# Redesigning a Three-Helix Minibinder Against Ribosome-Binding Factor A

The target is ribosome-binding factor A from Candidatus Atelocyanobacterium thalassa, and the binder is a minibinder of 88 residues.

Target sequence: MANSRRVSRISSLIKREISNMLLFDIKDDRVGAGMISITNVYLSGDLQHVKIFVSIYGTEELQLETMQGLRSSEGYVRKELAQRIRLRRAPDVQFFQDHSIEKGNEMLHLLNELRDTDTTEQDASSLI

Starting binder sequence: DDDDDEIEEFLEFFEEMLDKLYKMSEKLAKKGNSIFEKLAEAIAYVKKLVKKARKGRKDHDEDIIDFFFFALNFLIFQFKHDLKKAKQ

Computed backbone of the complex, before any changes:
Amino acid sequence: MANSRRVSRISSLIKREISNMLLFDIKDDRVGAGMISITNVYLSGDLQHVKIFVSIYGTEELQLETMQGLRSSEGYVRKELAQRIRLRRAPDVQFFQDHSIEKGNEMLHLLNELRDTDTTEQDASSLI
Amino acid sequence: DDDDDEIEEFLEFFEEMLDKLYKMSEKLAKKGNSIFEKLAEAIAYVKKLVKKARKGRKDHDEDIIDFFFFALNFLIFQFKHDLKKAKQ
């Protein structure tokens, strides 16, 4: 069993690697339907179970589609995590939806305002 | 200590990811697609915020990490969305 500090450090590394995979590696188009924010990563003390919690911004239909894409990608993510973080055994990976979106909505508002200022002469870009 | 090390690792990660996303967006903007020019500007702004945080960091490190994660995910989503529009 790994101690809690090691579990926390590996969980932080997993969070970074998942973000990288979302940009470069996961090819399931459903994953891009809604905007994904990784809110928490929990790694079991035996390092064999990873729970990845995500908030998804979009309509309810886009949220469902995004979750379906993420769940279909669990096997790929398991394989990639084992390689990227050099674990002796690939952990089980499960994606869970975190429905807590209030702080994220505030951040979205701020980021949209920044982009809208930059796009006053351009076509309005839909951000989310 | 360990918390400071992890925070620095996250900030370095954000800077590396934002650098990659910026270069990809700027390359596409040079092909004449102005939507990527605006995206590159937004990415550059967030890159400046990350560099400032690495230089003058104090407390509230977890809050700023959460913000940068959210901003990165937002920019990744916008990049992929803009790619789909450009392909159509």
């Amino acid at each position: 069993m790994a101690n809690s500090r090691r579990v926390s450090r590996i969980s932080s590394l997993i969070k970074r690697e998942i973000s990288n995979m979302l940009l470069f590696d996961i090819k399931d188009d459903r994953v891009g339907a809604g905007m994904i924010s990784i809110t928490n990563v929990y790694l079991s003390g035996d390092l064999q179970h990873v729970k990845i919690f995500v908030s998804i911004y979009g309509t309810e239909e886009l949220q469902l589609e995004t979750m379906q894409g993420l769940r279909s990608s669990e096997g790929y993510v398991r394989k990639e995590l084992a390689q990227r973080i050099r674990l002796r055994r690939a952990p089980d990976v499960q994606f869970f939806q975190d429905h807590s979106i209030e702080k994220g909505n505030e951040m979205l508002h701020l980021l949209n305002e920044l982009r809208d200022t930059d796009t006053t002469e351009q076509d309005a870009s839909s951000l989310i | 200590d360990d918390d400071d090390d992890e925070i620095e690792e996250f900030l370095e990660f954000f800077e590396e990811m934002l650098d990659k996303l910026y270069k990809m967006s700027e390359k596409l903007a040079k092909k004449g697609n102005s939507i990527f020019e605006k995206l590159a500007e937004a990415i550059a702004y967030v890159k400046k915020l990350v560099k400032k945080a690495r230089k003058g960091r104090k407390d509230h490190d977890e809050d700023i990490i959460d913000f940068f994660f959210f901003a990165l995910n937002f920019l990744i989503f916008q990049f992929k969305h803009d790619l789909k529009k450009a392909k159509q």

The structures and binding outcomes described here all come from computation; none has been measured in a laboratory.

## Phe74→Met

Variant Phe74→Met behaves, by prediction, as a severely compromised binder, so the starting design remains the parent. Phe74 lies on the binder's third helix, where its ring packs against the target's Met35, Leu108 and Leu111, a wholly nonpolar group. Methionine is also nonpolar, but it is flexible and has no ring. The model finds no dependable placement for the altered binder, so its new contacts cannot be read. The likely inference is that this pocket relies on a rigid aromatic side chain, not merely a greasy one.

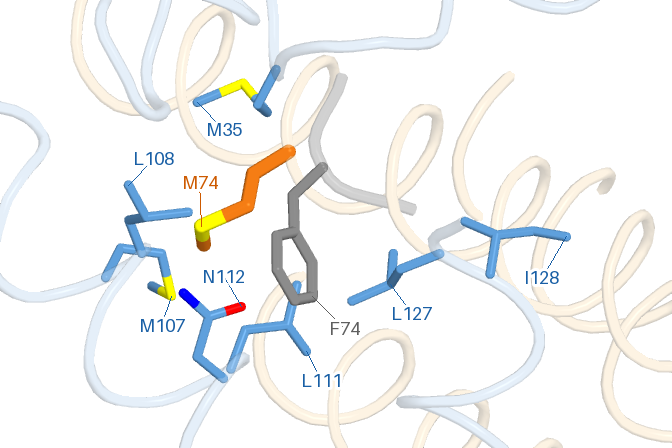
Close-up of Phe74→Met, with the old side chain in gray, the new one in orange and target residues including Met35, Leu108 and Leu111 in blue. These views use one predicted model apiece and draw its polar contacts as dashes; a bond that most other predictions lack is treated as absent in the text.

## Leu21→Ile

With Leu21→Ile introduced, the predicted affinity of the binder for the target falls, and the parent is unchanged. Leu21 sits on helix 1 and packs on the target's Leu23. Isoleucine has the same number of carbons and is just as nonpolar, but it branches closer to the backbone. The modelled complex is too uncertain to show where the new side chain goes. Since size and polarity are matched, the difference in shape is the probable cause.

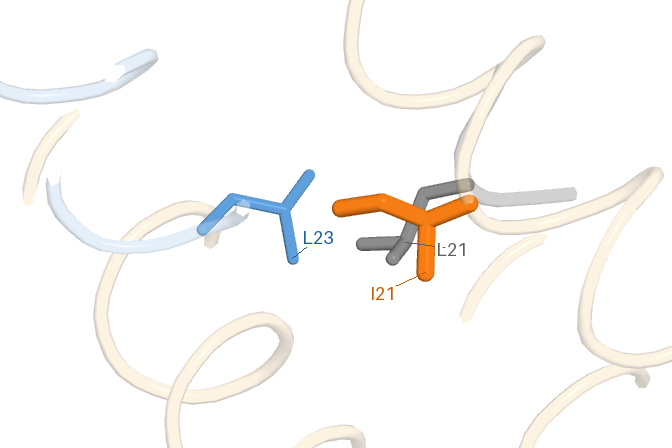
Close-up of Leu21→Ile beside the target's Leu23.

## Tyr45→Lys, Ala71→Leu and Asn73→His

Following Tyr45→Lys, Ala71→Leu and Asn73→His, binding to the target is predicted to be enhanced, and all three swaps carry forward into a new parent. On helix 2, Tyr45 packs on the target's Leu114; Lys45 instead hydrogen-bonds to Ser126. On helix 3, Ala71 packs on Leu111, whereas Leu71 holds no lasting contact with the target. Asn73, also on helix 3, lies near Ser19 and the strand from Met35 to Ile38 without engaging them firmly. His73 hydrogen-bonds to Ser19 and to the backbone of Ile38, and packs on Ser37 and Ile38.

The binder also shifts on the target. Asp66 gains a salt bridge with Lys15 and Phe67 reaches Leu110 and Leu114, while Phe70 gives up Ser37, Gly104 and Leu108. Histidine, which combines a ring with polar nitrogens, plausibly suits this mixed patch, but the three swaps arrive together and their shares cannot be separated.

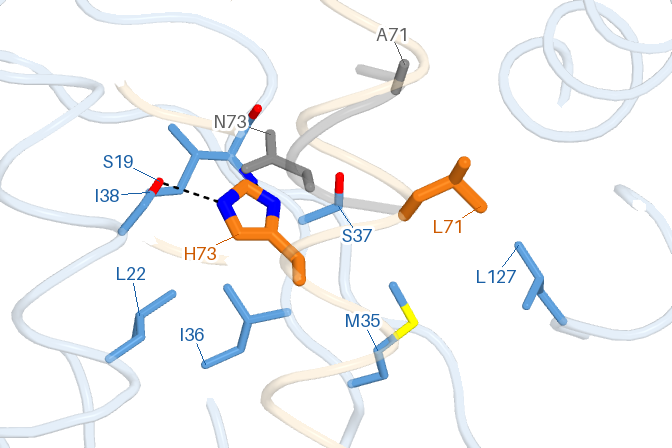
Close-up of Asn73→His and Ala71→Leu, with target residues including Ser19, Ser37 and Ile38.

## Phe69→Leu

With Phe69→Leu, the binder may well bind the target less avidly, according to the model, and the parent stands. Phe69, on helix 3, packs on the target's Lys15, and Leu69 still does. The differences lie elsewhere: Phe10 loses Ser12, Asp66 loses its salt bridge with Lys15, and Phe67 loses Leu110, while Phe70 regains Ser37, Gly104 and Leu108. Leucine is smaller and lacks a ring, so it probably covers the long lysine side chain less well, even though the contact itself survives.

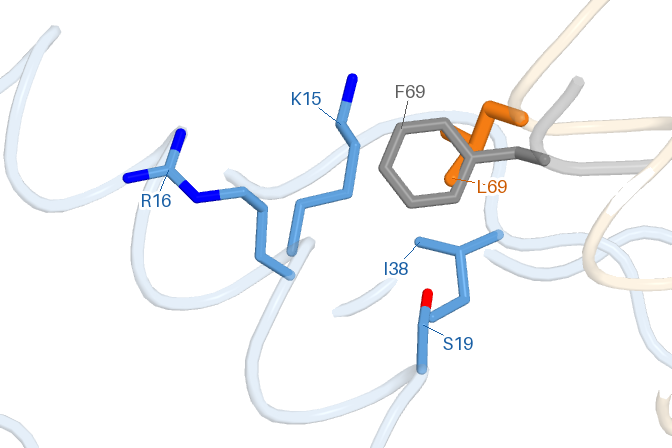
Close-up of Phe69→Leu, with target residues including Lys15 and Arg16.

## Asp2→Ser, Phe13→Asn and Asp63→Glu

Against the parent, the Asp2→Ser, Phe13→Asn, Asp63→Glu variant loses heavily on predicted affinity, and none of its swaps is kept. Asp2, near the start of helix 1, forms a salt bridge with the target's Arg5 and packs on it. Phe13, farther along that helix, packs on Arg16 and Ser19. Asp63, on helix 3, packs on Leu110. No trustworthy complex emerges for the variant, so the fate of these contacts is unknown. Serine removes a negative charge facing an arginine and asparagine removes an aromatic surface; either could plausibly hurt, but this design cannot say which matters more.

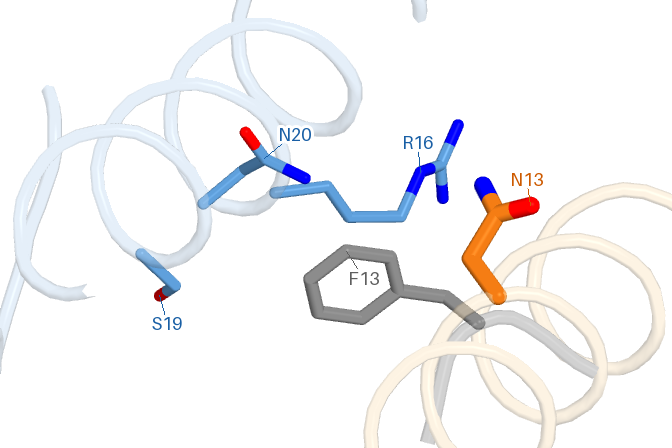
Close-up of Phe13→Asn, laid onto the earlier design's pose, with the target's Arg16, Ser19 and Asn20.

## Leu21→Ile, in the new parent

Variant Leu21→Ile, now tested in the updated parent, behaves as a badly compromised binder in the predictions, and Leu21 stays. This time the model does place the new side chain, and Ile21 still packs on the target's Leu23. The visible losses are at neighboring positions on helix 1: Phe10 no longer packs on Ser12, nor Phe13 on Ser19. The branched shape of isoleucine may disturb how the helix settles, though the contacts alone do not explain so large a drop.

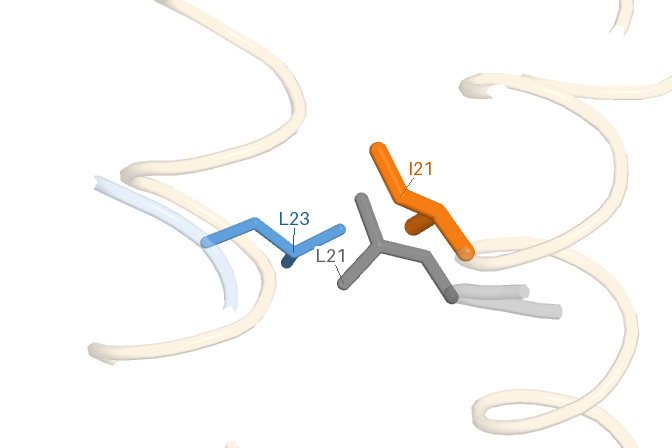
Close-up of Leu21→Ile in the updated parent, beside the target's Leu23.

## Asp2→Leu, Leu49→Lys and Phe77→Gln

With Asp2→Leu, Leu49→Lys and Phe77→Gln introduced, the computed affinity of the binder for the target falls steeply, and the parent is retained. Asp2 pairs with the target's Arg5, as before. Leu49, on helix 2, has no lasting target contact in this parent. Phe77, toward the end of helix 3, packs on Gly34 and Met35. The variant's pose is unreliable, so nothing can be read from it directly. Two of the swaps work against their surroundings, one removing a charge opposite an arginine and the other placing a polar amide against a nonpolar surface, but their effects remain entangled.

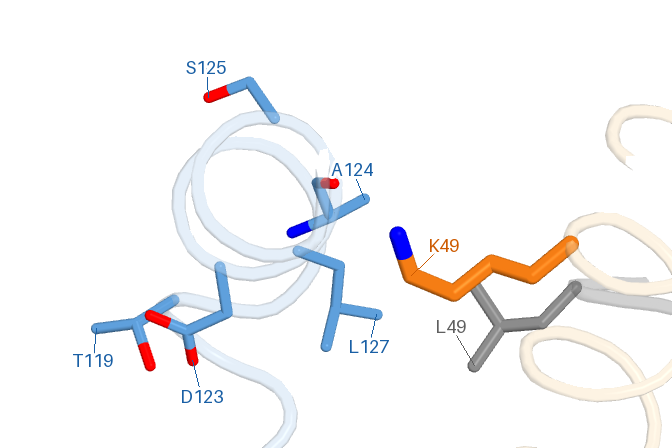
Close-up of Leu49→Lys, with target residues including Ala124, Ser125 and Leu127.

## Phe67→Arg

Following Phe67→Arg, binding to the target is predicted to be enhanced, and Arg67 joins the parent. Phe67, on helix 3, packs on the target's Met107, Leu110, Leu111 and Leu114. Arg67 keeps Met107, gives up the three leucines, and gains packing on Ile128, the target's last residue, along with a hydrogen bond to its backbone. Nearby, Leu49 now packs on Ala124 and Ser125, and Phe68 on Ile128. Arginine is long and can both pack and hydrogen-bond, which probably lets it engage the target's tail in a way phenylalanine cannot.

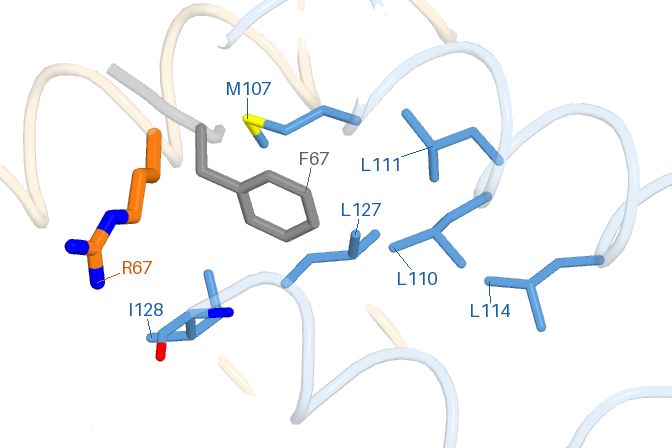
Close-up of Phe67→Arg, with target residues including Met107, Leu110 and Ile128.

## Met24→Tyr, Lys45→Tyr and Leu49→Thr

With Met24→Tyr, Lys45→Tyr and Leu49→Thr, the binder may well bind the target far less avidly, the model suggests, and the parent is unchanged. Met24, on helix 1, packs on the target's Leu23 and Phe24. On helix 2, Lys45 packs on Thr120, and Leu49 on Ala124, Ser125 and Ile128. The prediction settles on no clear arrangement for the new side chains. Threonine is smaller and more polar than leucine, so it would be expected to cover the target's tail less well, but the loss cannot be assigned to any one swap.

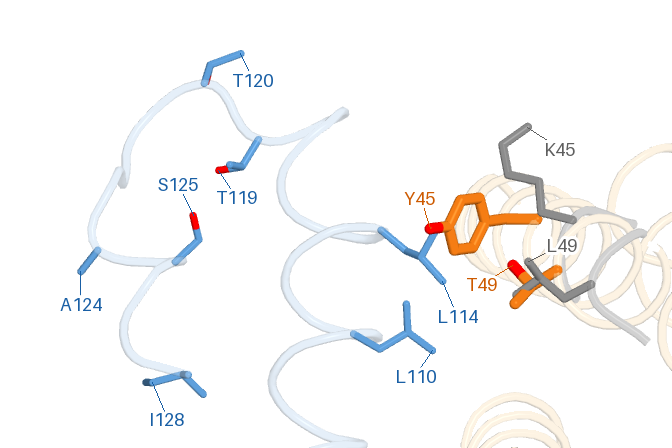
Close-up of Lys45→Tyr and Leu49→Thr, with target residues including Thr120, Ala124, Ser125 and Ile128.

## Glu9→Gln, Phe13→Leu and Phe77→Ala

Against the parent, the Glu9→Gln, Phe13→Leu, Phe77→Ala variant loses by a wide margin on predicted affinity, and it is set aside. Glu9, on helix 1, forms salt bridges with the target's Arg9 and Arg16. Phe13 packs on Arg16 and Ser19, and Phe77 on Gly34 and Met35. The model cannot position the variant with any assurance. Glutamine is close to glutamate in size but carries no charge, while leucine and alanine both lack a ring, so each swap plausibly weakens its own site. Their separate costs stay unknown.

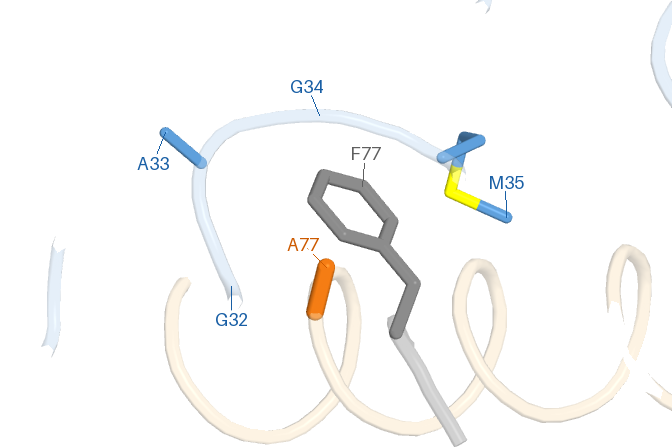
Close-up of Phe77→Ala, with target residues including Gly34 and Met35.

## Glu6→Ser, Met17→Ile and Ile64→Tyr

Variant Glu6→Ser, Met17→Ile, Ile64→Tyr behaves as a greatly compromised binder in the predictions, so the parent holds. On helix 1, Glu6 hydrogen-bonds to the target's Ser12, and Met17 packs on Asn20, Leu23 and Phe24. On helix 3, Ile64 packs on Ile128. The resulting complex is poorly defined. Serine is shorter than glutamate and uncharged, which may cost a polar contact, yet the other two swaps could matter as much or more.

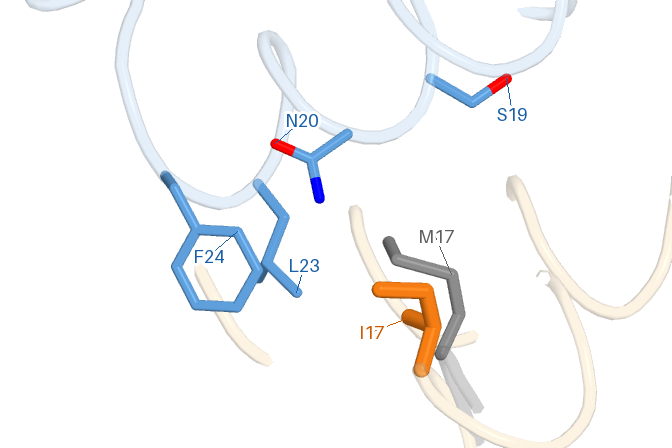
Close-up of Met17→Ile, laid onto the earlier design's pose, with target residues including Asn20, Leu23 and Phe24.

## Leu21→Arg, Lys45→Gln and Leu72→Tyr

With Leu21→Arg, Lys45→Gln and Leu72→Tyr introduced, the predicted affinity of the binder for the target drops sharply, and the parent remains. Leu21 packs on the target's Leu23, Lys45 packs on Thr120, and Leu72, on helix 3, only grazes Ser19. The variant's contacts cannot be modelled reliably. Placing a charged arginine against a leucine is an evident mismatch and a reasonable suspect, but the design does not isolate it.

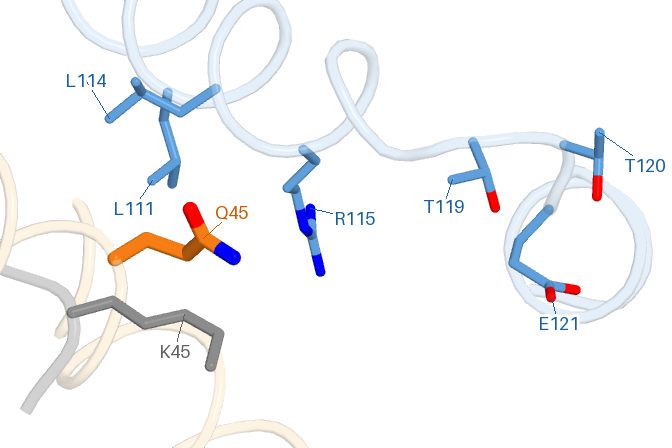
Close-up of Lys45→Gln, with target residues including Leu114 and Thr120.

## Lys38→Ala, Phe74→Met and Phe77→Glu

Following Lys38→Ala, Phe74→Met and Phe77→Glu, binding to the target is predicted to be greatly reduced, and no swap is adopted. Lys38, on helix 2, has no lasting target contact. Phe74 packs on Met35, Leu108 and Leu111, and Phe77 on Gly34 and Met35. Again the model offers no dependable pose. Phe74→Met alone was already predicted to be very costly in the starting design, and a negative charge at position 77 would sit poorly against Met35. How the loss divides between them is unresolved.

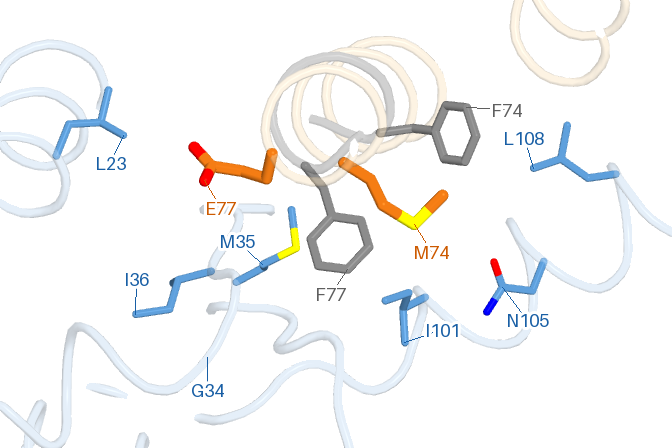
Close-up of Phe74→Met and Phe77→Glu, with target residues including Gly34, Met35 and Leu108.

## Phe13→Tyr

With Phe13→Tyr, the binder may well bind the target much less avidly, by the model's reckoning, and Phe13 is kept. This swap stands alone, on helix 1, where Phe13 packs on the target's Arg16 and Ser19. Tyrosine keeps the ring and adds only a hydroxyl group, yet the predicted complex becomes uncertain. The added bulk or polarity is probably unwelcome in a tight space, although no readable contact confirms it.

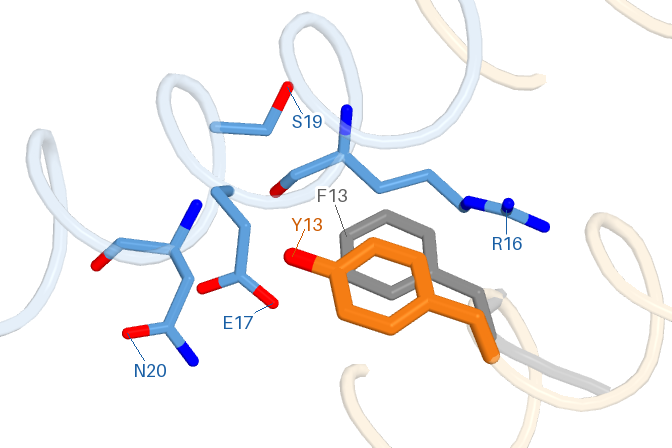
Close-up of Phe13→Tyr, laid onto the earlier design's pose, with target residues including Arg16 and Ser19.

## Phe10→Asp

Against the parent, the Phe10→Asp variant wins on predicted affinity, and Asp10 is carried forward. Phe10, on helix 1, packs on the target's Ser12 and Arg16; Asp10 exchanges that packing for a salt bridge with Arg16. Around it, Glu6 trades its hydrogen bond with Ser12 for ones to Ser8 and the backbone of Arg9, and Lys45 packs on Leu114. Leu49 loses Ser125, and Arg67 loses Met107. A negative charge facing an arginine is the likely source of the gain.

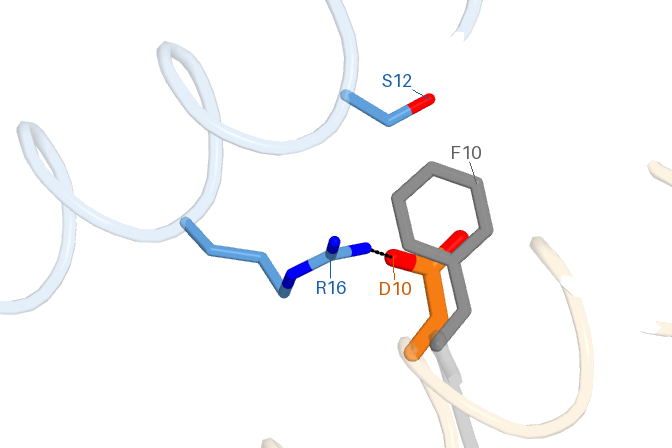
Close-up of Phe10→Asp, with the target's Ser12 and Arg16.

## Phe74→Tyr

Variant Phe74→Tyr behaves as a binder predicted to be equivalent to the parent, which therefore stays as it is. Phe74 packs on the target's Met35 and Leu111; Tyr74 keeps both and adds Leu108. Elsewhere, Leu49 regains Ser125, Arg67 regains Met107 and Phe70 regains Ser37, while Val46 loses Leu114, Leu49 loses Leu127 and Arg67 loses a salt bridge with Glu106. Tyrosine retains the aromatic ring that methionine lacks, which may be why this site tolerates it.

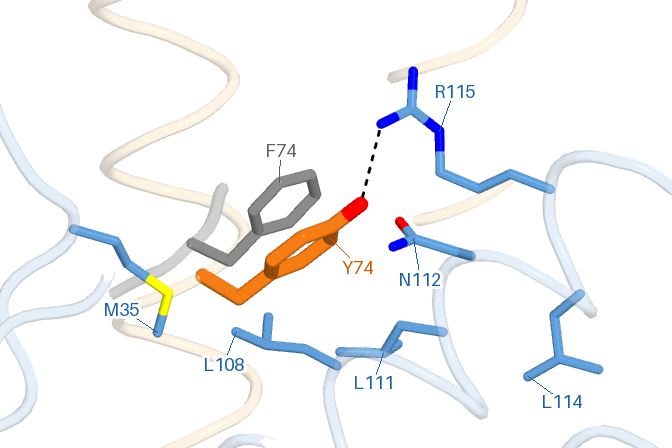
Close-up of Phe74→Tyr, with target residues including Met35, Leu108 and Leu111.

## Phe13→Glu, Ile76→Leu and Phe77→Trp

With Phe13→Glu, Ile76→Leu and Phe77→Trp introduced, the modelled affinity of the binder for the target falls a long way, and the parent is not replaced. Phe13 packs on Arg16 and Ser19, Ile76 on Leu22 and Leu23, and Phe77 on Gly34 and Met35. The variant yields no settled complex. Glutamate could in principle attract Arg16, but it gives up the aromatic surface at position 13, and tryptophan may be too large beside Gly34. The combination leaves both ideas untested.

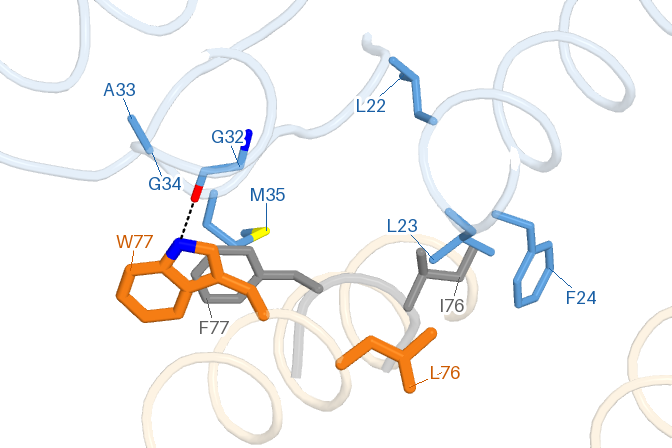
Close-up of Phe77→Trp and Ile76→Leu, with target residues including Leu22, Leu23, Gly34 and Met35.

## The best design

The best design overall is the parent that emerges from Phe10→Asp. It carries five swaps, Phe10→Asp, Tyr45→Lys, Phe67→Arg, Ala71→Leu and Asn73→His, and is predicted to bind far better than the starting design.

Final binder sequence: DDDDDEIEEDLEFFEEMLDKLYKMSEKLAKKGNSIFEKLAEAIAKVKKLVKKARKGRKDHDEDIIDRFFFLLHFLIFQFKHDLKKAKQ

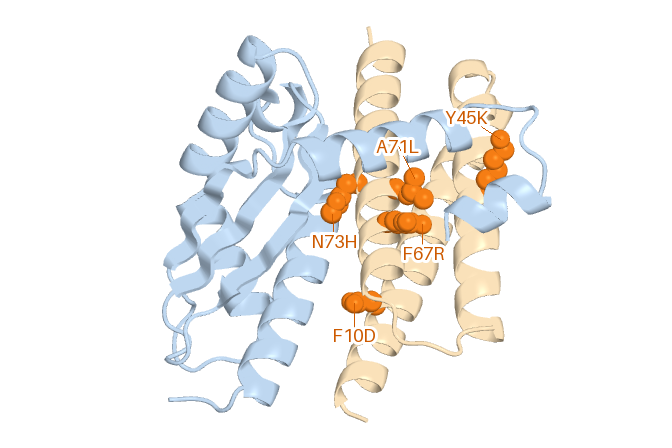
The whole final complex, with the target in pale blue, the binder in pale orange and the side chains that differ from the start as orange spheres.

## What this target wants from a binder

The predictions favor a binder whose first helix pairs acids with the target's arginines. Asp2 meets Arg5, Glu9 meets Arg9 and Arg16, and Asp10 also meets Arg16. Only the gain at position 10 is shown by a single swap; Asp2 and Glu9 were changed only in company, so their value is inferred.

Between and beyond those charges, the same helix needs closely fitted nonpolar side chains. Position 13 favors phenylalanine: even tyrosine alone is predicted to be very costly. Position 21 favors leucine over isoleucine, a preference seen in two different parents. Met17 and Met24 pack on Leu23 and Phe24 and are best left alone, though neither was tested singly.

On the third helix, position 74 wants an aromatic ring, with phenylalanine and tyrosine about equal and methionine much worse, and position 69 favors phenylalanine over leucine. Phe77 packs on Gly34 and Met35; glutamine, alanine, glutamate and tryptophan all appeared there in failing combinations, so caution is sensible but not proven necessary. Arginine is favored at position 67, near the target's tail, and histidine at 73 makes fitting contacts with Ser19, Ser37 and Ile38, although its benefit was never separated from that of Lys45 and Leu71.

The things to avoid, then, are reshaping the snug nonpolar contacts, even conservatively, and giving up negative charge opposite the arginines. Polar or charged side chains are predicted to help where they find a definite partner, as Asp10 and Arg67 do.